Biochemist: The target is a DUF4259 domain-containing protein: MGAWGYGNFENDIVLDWVEDLLDTQDLRLISESINTVLDDSYLDAATASIAVGAIEILAAMQNRPGTEDYDDELEDWINQHKGQGTNLLVTANEALGKILTISELKELWQESENYEDWVKTIKELEERLIL

The starting nanobody is: QVQLVESGGGMVQPGGSLRLSCAASGFTFRLYDMSWVRRAPGKGPEWVSVISSKGGRTSYADSVEGRFTISRDNAKNTLYLQMNSLKPEDTALYYCARLLHVYGLPSVYWGQGTQVTVSS

Computed backbone of the complex, before any changes:
């Protein structure tokens, strides 16, 4: 596992999404990823994974990063947007709750020996959003 | 619920062409790599082709390269396989597959398949 706990950025889908984010100057991709989780449809693993990654970035923008080593380009993007996105924090917390309860991502982790570690990682992220 | 529904199969003479479609629902199609897999009578599954989520990378089994083209339309949530210069050995049940690896956790979903029969 990398410095981001149990893989919040440790998959190709999230890393591909980050490359898209780095080409932007606003928070639209972050807000869209979070709001898509709260749609009434079945929450698939890729959508949930991207939202967790976006929420980690949102927390870092509030000066509350996890233990990740960001590459320089992502760190620069976060620094350029520090303090932005406070209006997304409540919705992000709701999204994490849904991911933990009714997502395909949860179903995949439940099949592994690391499910409880993953849950702790998500709950630790929840705490960083709300202070 | 993930659903993959293949269509476009049928009977065709050697040298003919068919275009298979796969309608996807129940997941965010544009985020997933997709694949075609076939199972010939009395044989196990054979990988045919893979396309990346954005469509920029494709790969093919040697047996179909140059004759088959995988494509996708992310606005329509549809995967395609254009099959040209069909041979009797292409006779098989063709499946659409959603491919996923997150956090080292592999997952594959399959459709029910569409039959392609190539004979005189």
């Amino acid at each position: 596992m990398g410095a981001w706990g149990y893989g919040n950025f440790e998959n190709d889908i999230v890393l591909d999404w980050v490359e898209d984010l780095l080409d932007t100057q606003d928070l639209r991709l972050i807000s869209e990823s979070i709001n898509t989780v709260l749609d009434d449809s079945y929450l698939d693993a890729a959508t949930a994974s991207i939202a967790v990654g976006a929420i980690e970035i949102l927390a870092a923008m509030q000066n509350r990063p996890g233990t990740e080593d960001y590459d320089d380009e992502l760190e620069d993007w976060i620094n350029q947007h520090k303090g932005q996105g406070t209006n997304l924090l409540v919705t992000a917390n709701e999204a994490l709750g849904k991911i933990l309860t009714i997502s395909e991502l949860k179903e995949l982790w439940q099949e592994s020996e690391n499910y409880e570690d993953w849950v702790k990682t998500i709950k630790e992220l929840e705490e960083r959003l709300i202070l | 619920q993930v659903q993959l529904v293949e269509s476009g199969g049928g009977m065709v003479q050697p040298g003919g062409s068919l275009r298979l479609s796969c309608a996807a629902s129940g997941f965010t199609f544009r985020l997933y790599d997709m694949s075609w897999v076939r199972r010939a009578p009395g044989k196990g599954p054979e990988w045919v082709s893979v396309i990346s989520s954005k469509g920029g990378r494709t790969s093919y089994a040697d047996s179909v390269e140059g004759r088959f083209t995988i494509s996708r339309d992310n606005a329509k949530n549809t995967l395609y396989l254009q099959m040209n210069s069909l041979k009797p050995e292409d006779t098989a049940l063709y499946y659409c597959a959603r491919l996923l690896h997150v956090y080292g956790l592999p997952s594959v979903y399959w459709g029910q398949g569409t039959q392609v029969t190539v004979s005189s």

Structural biologist: All the structures and binding outcomes here are computational predictions, and none has been measured.

Biochemist: Numbering each chain sequentially, what does Y32->I in the binder's CDR1 do?

Structural biologist: Computed binding goes down. Y32 rests against target D44 and A46, and hydrogen bonds to D44 and the backbone of A45 and A46. The variant cannot be placed reliably, but isoleucine lacks both the ring and the hydroxyl, which probably explains the loss.

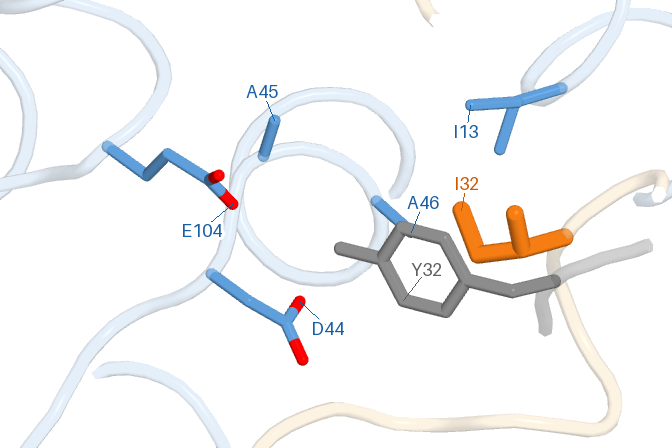
Y32->I near target D44, A45 and A46, with the old side chain gray, the new one orange and target residues blue. In every panel, a dashed line is a polar contact in that particular model; the text counts only contacts that most of the models share.

Biochemist: What about T28->L/L105->E, in CDR1 and CDR3?

Structural biologist: Computed binding goes down sharply, leaving the binding geometry uncertain. In the parent sequence, binder T28 hydrogen bonds to target D44 and T47, while binder L105 lies against target L108 and W109. Losing a hydroxyl or putting a charge beside that hydrophobic patch could each hurt, and this round cannot separate them.

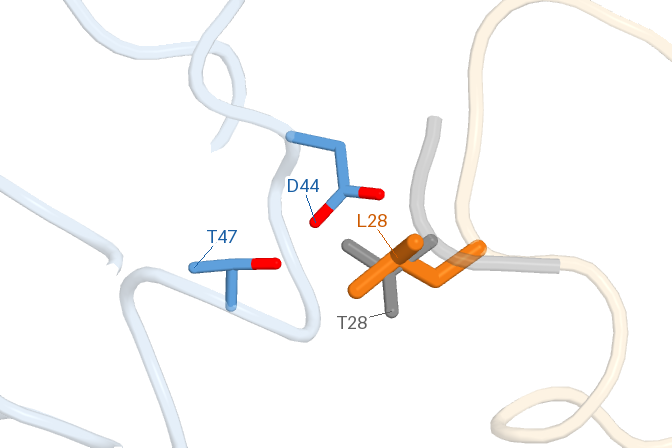
T28->L beside target D44 and T47.

Biochemist: And R98->N, at the base of CDR3?

Structural biologist: That sends computed binding far down. Binder R98 forms a salt bridge with target E104. There is no dependable model of the variant complex, but a shorter, neutral asparagine presumably cannot replace that charge pair.

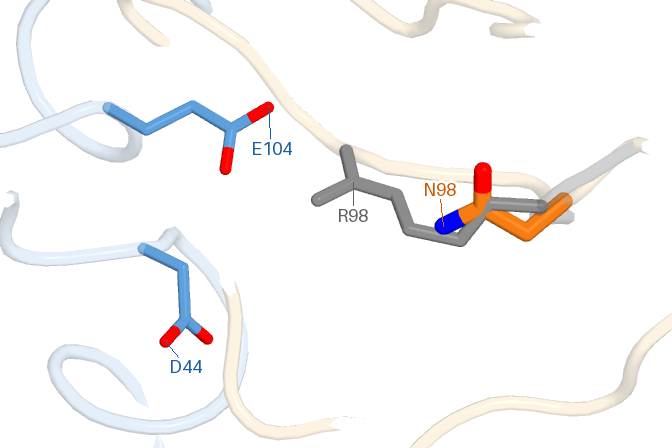
R98->N overlaid on the parent's pose, near target D44 and E104.

Biochemist: How does L31->R in CDR1 fare?

Structural biologist: Computed binding stays about level. Arginine keeps leucine's contacts with target A46 and I50 and adds a salt bridge to D20. The cost of desolvating the charges may cancel the benefit. The parent sequence keeps leucine.

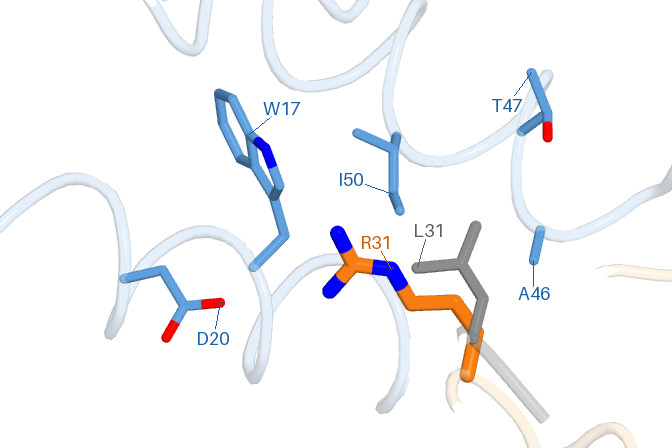
L31->R with target D20, A46 and I50.

Biochemist: What happens with Y32->R?

Structural biologist: Computed binding goes down a long way, and the nanobody's placement becomes unclear. A positive charge might seem to suit target D44, but flexible arginine probably cannot reproduce tyrosine's ring packing and its hydrogen bonds to the target backbone.

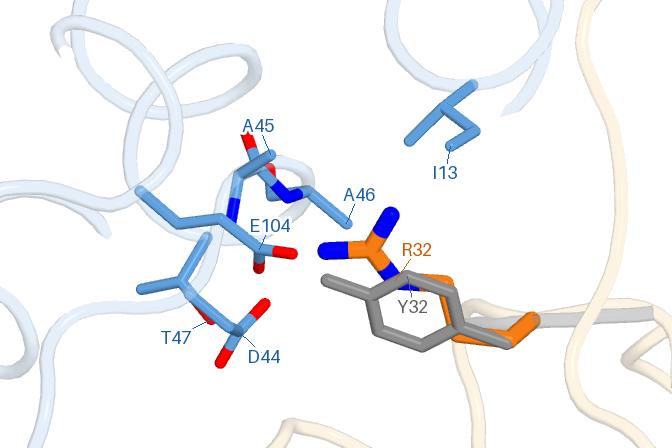
Y32->R overlaid on the parent's pose, near target D44, A45 and A46.

Biochemist: And F27->A/Y103->T, spanning CDR1 and CDR3?

Structural biologist: Computed binding goes down. Binder F27 leans on target D44, and binder Y103 contacts target Y6, G7, N8, L105 and W109. Replacing both rings with small side chains probably sacrifices packing, though the new contacts are uncertain and neither substitution can be blamed alone.

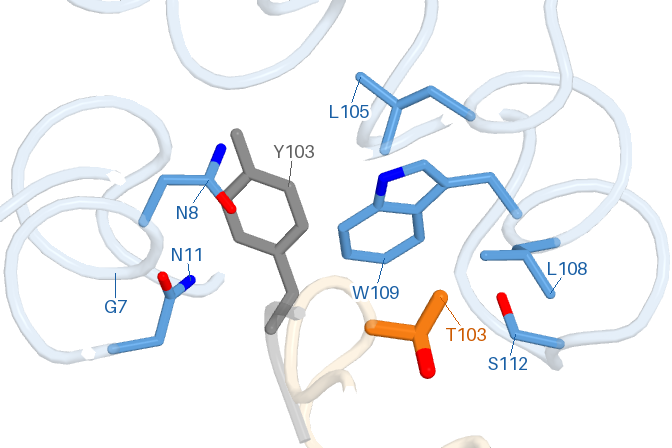
Y103->T near target G7, N8, L105 and W109.

Biochemist: What does L100->F/L105->V do within CDR3?

Structural biologist: Computed binding goes up, and both substitutions enter the parent sequence. Binder L100 only grazes target I13, A45 and L108, whereas phenylalanine packs against all three, plus M1 and G2. At binder position 105, contact moves from target L108 and W109 to E111 and S112.

The nanobody also shifts: its D33 meets target M1, and its H101 makes backbone hydrogen bonds with target M1 and A3. The gain could come from either substitution or both, perhaps through this repositioning.

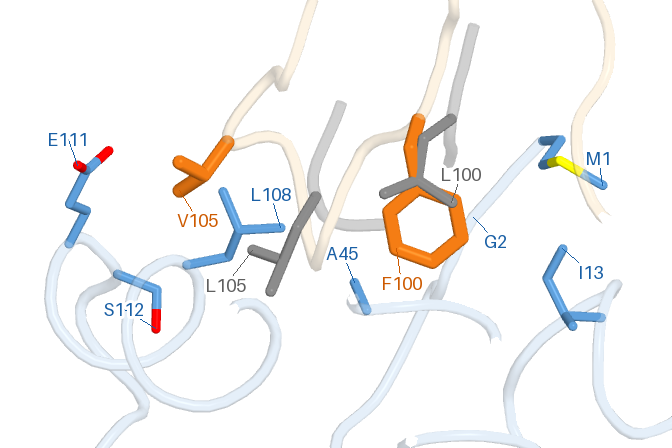
L100->F/L105->V with target M1, G2, I13, A45, L108, E111 and S112.

Biochemist: How about V102->W in the same loop?

Structural biologist: Computed binding goes up, so tryptophan is carried forward. Valine reaches only target L108 and W109. The large indole keeps those and adds target G2, A3, N11, I13, S49 and L105, while binder Y103 gains a hydrogen bond to target N114. The broader packing apparently outweighs losing binder H101's two backbone hydrogen bonds and F100's contact with target G2.

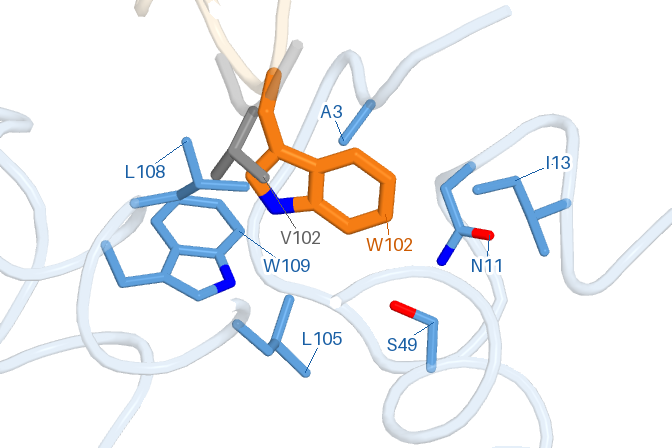
V102->W among target A3, N11, I13, S49, L105, L108 and W109.

Biochemist: What follows from W102->G?

Structural biologist: Computed binding goes down. With no side chain, glycine holds no lasting contact where tryptophan has many. The nanobody shifts, bringing its F100 against target A46 and its V105 against target L108 and W109, while its Y103 loses target W4 and N114. The new contacts do not seem to compensate.

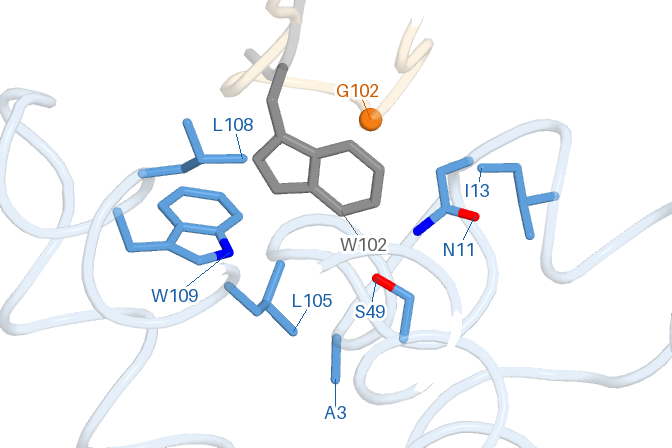
W102->G near target N11, I13, L108 and W109.

Biochemist: Over in CDR2, what does K54->H do?

Structural biologist: There is little change in computed binding, and lysine stays. Its salt bridge with target D20 disappears and histidine finds no steady partner, while binder V105 picks up target L108. As with L31->R, pairing with target D20 appears to matter little.

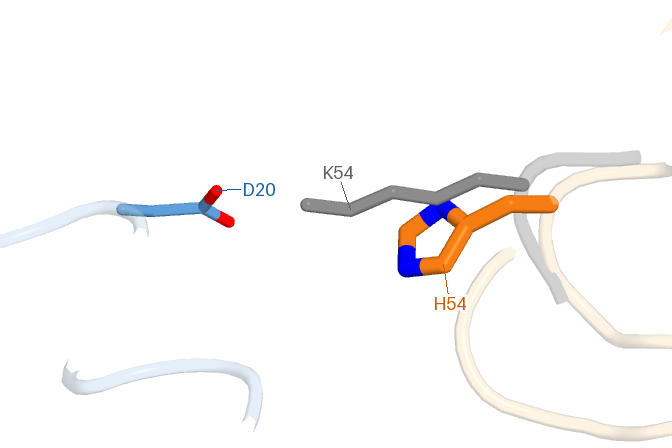
K54->H beside target D20.

Biochemist: How does Y32->R fare in the current parent sequence?

Structural biologist: Computed binding again goes down steeply, with no trustworthy pose. Tyrosine still hydrogen bonds to target D44 and the backbone of A45 and A46 in this parent, and the altered CDR3 apparently cannot make up for its removal.

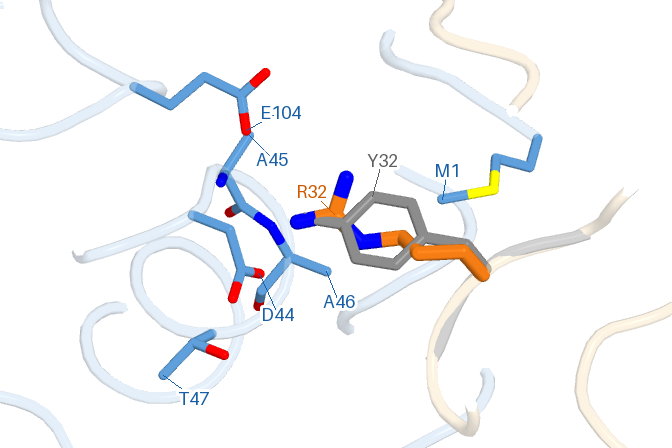
Y32->R overlaid on the parent's pose, near target M1, D44, A45 and A46.

Biochemist: And W102->I/V105->L in CDR3?

Structural biologist: Together they bring computed binding down. Isoleucine retains only target L108 and W109 from tryptophan's wide footprint. Leucine keeps valine's contact with target E111 but loses S112, and binder Y103 loses its hydrogen bond to target N114. Reduced packing at 102 is a plausible cause, but it is not isolated here.

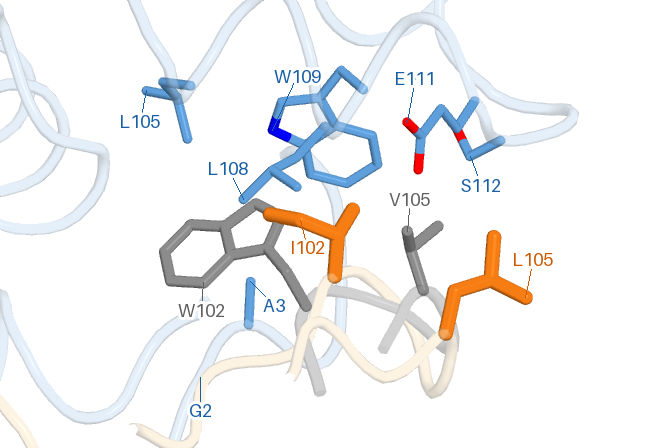
W102->I/V105->L with target L108, W109, E111 and S112.

Biochemist: What about H101->D, also in CDR3?

Structural biologist: Computed binding goes up, and aspartate joins the parent sequence. Both histidine and aspartate merely brush target M1, G2 and A3, so the contacts do not explain the gain.

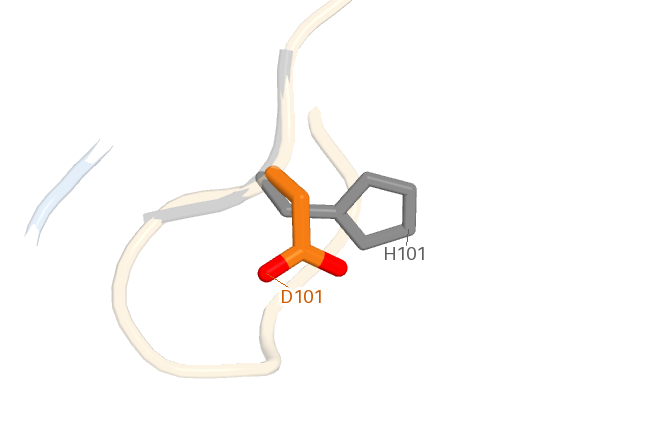
H101->D, with no target residue close enough to be drawn.

Biochemist: With that aspartate in place, what does W102->V do?

Structural biologist: It takes computed binding far down. Valine holds target L108 and W109 but gives up G2, A3, N11, I13 and L105 on that chain. Binder F100 trades target M1 for I13 and A45. Target M1 also loses binder Y32 and gains binder D33, and binder Y103 leaves target A3. Valine seems too small to span this site.

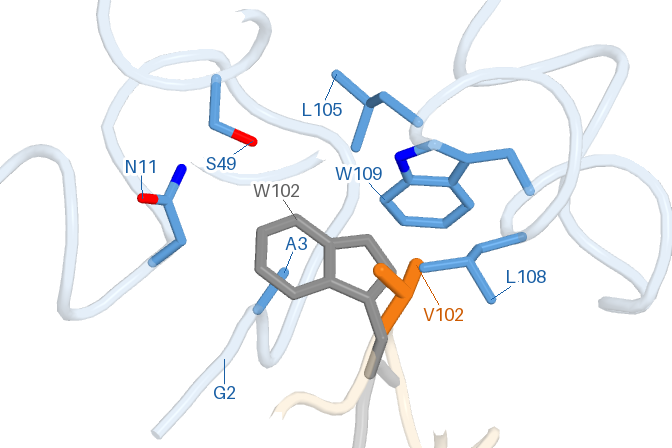
W102->V near target G2, A3, N11, L105, L108 and W109.

Biochemist: How does the nearby F100->I turn out?

Structural biologist: Computed binding goes up, making this the parent sequence. Phenylalanine touches target M1 and L108, and isoleucine only M1. However, binder D101 now forms backbone hydrogen bonds with target M1 and A3, and binder D33 meets M1. Binder Y103 loses its packing on target A3 and its hydrogen bond to N114. The smaller side chain may let the loop settle against the target's N-terminus.

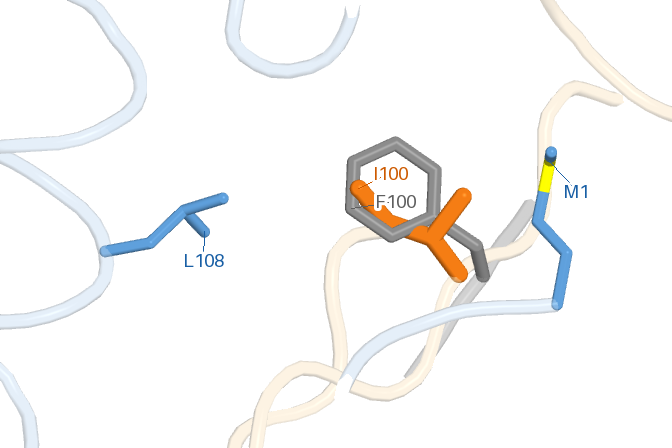
F100->I with target M1 and L108.

Biochemist: And W102->V alongside that isoleucine?

Structural biologist: Once more, computed binding goes down sharply. Contact at 102 shrinks to target L108 and W109. Binder I100 now reaches target L108, but that appears a poor replacement for the indole.

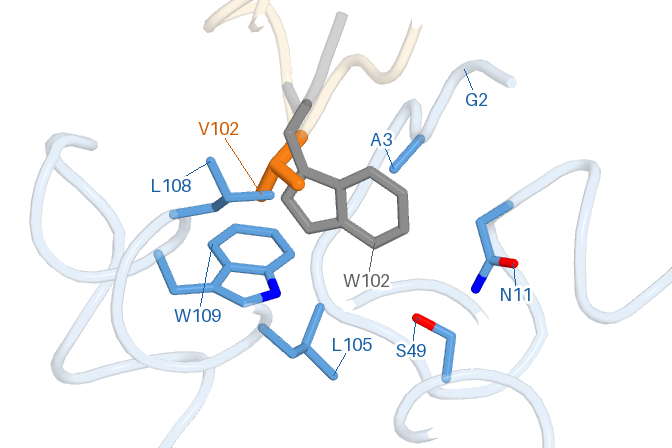
W102->V among target G2, A3, N11, L105, L108 and W109.

Biochemist: Back in CDR1, what comes of T28->S?

Structural biologist: Computed binding is essentially unchanged. Serine keeps threonine's hydrogen bonds to target D44 and T47, including the backbone bond to D44, which suggests the methyl group is dispensable. The parent sequence retains threonine.

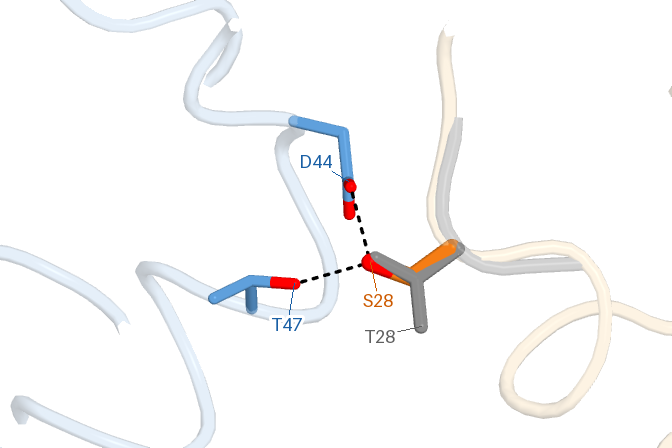
T28->S beside target D44 and T47.

Biochemist: Which design is best overall?

Structural biologist: The one carrying L100->I/H101->D/V102->W/L105->V, with a confidently predicted interface and computed binding far above the start. Its sequence is: QVQLVESGGGMVQPGGSLRLSCAASGFTFRLYDMSWVRRAPGKGPEWVSVISSKGGRTSYADSVEGRFTISRDNAKNTLYLQMNSLKPEDTALYYCARLIDWYGVPSVYWGQGTQVTVSS

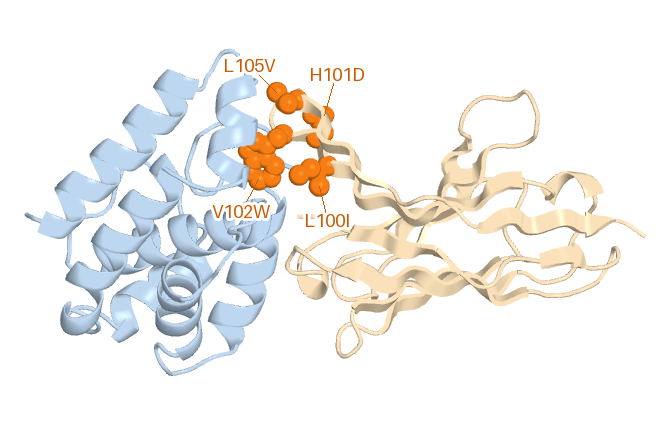
The whole final complex, with the target pale blue, the binder pale orange and side chains that differ from the start as orange spheres.

Biochemist: So what does this target want from a binder?

Structural biologist: The predictions favor tyrosine at binder position 32, hydrogen bonding to target D44 and the adjacent backbone, and arginine at 98, pairing with target E104. They also favor tryptophan at 102, reaching from the target's N-terminus to its L105, L108 and W109.

Around these, isoleucine is preferred to phenylalanine at 100, and aspartate to histidine at 101, where the backbone bonds to target M1 and A3. Either small hydroxyl side chain serves at 28. Binder F27, Y103 and V105 are supported only by paired substitutions.

The predictions argue against isoleucine or arginine at 32, asparagine at 98 and small side chains at 102, and they show little reward for a salt bridge to target D20.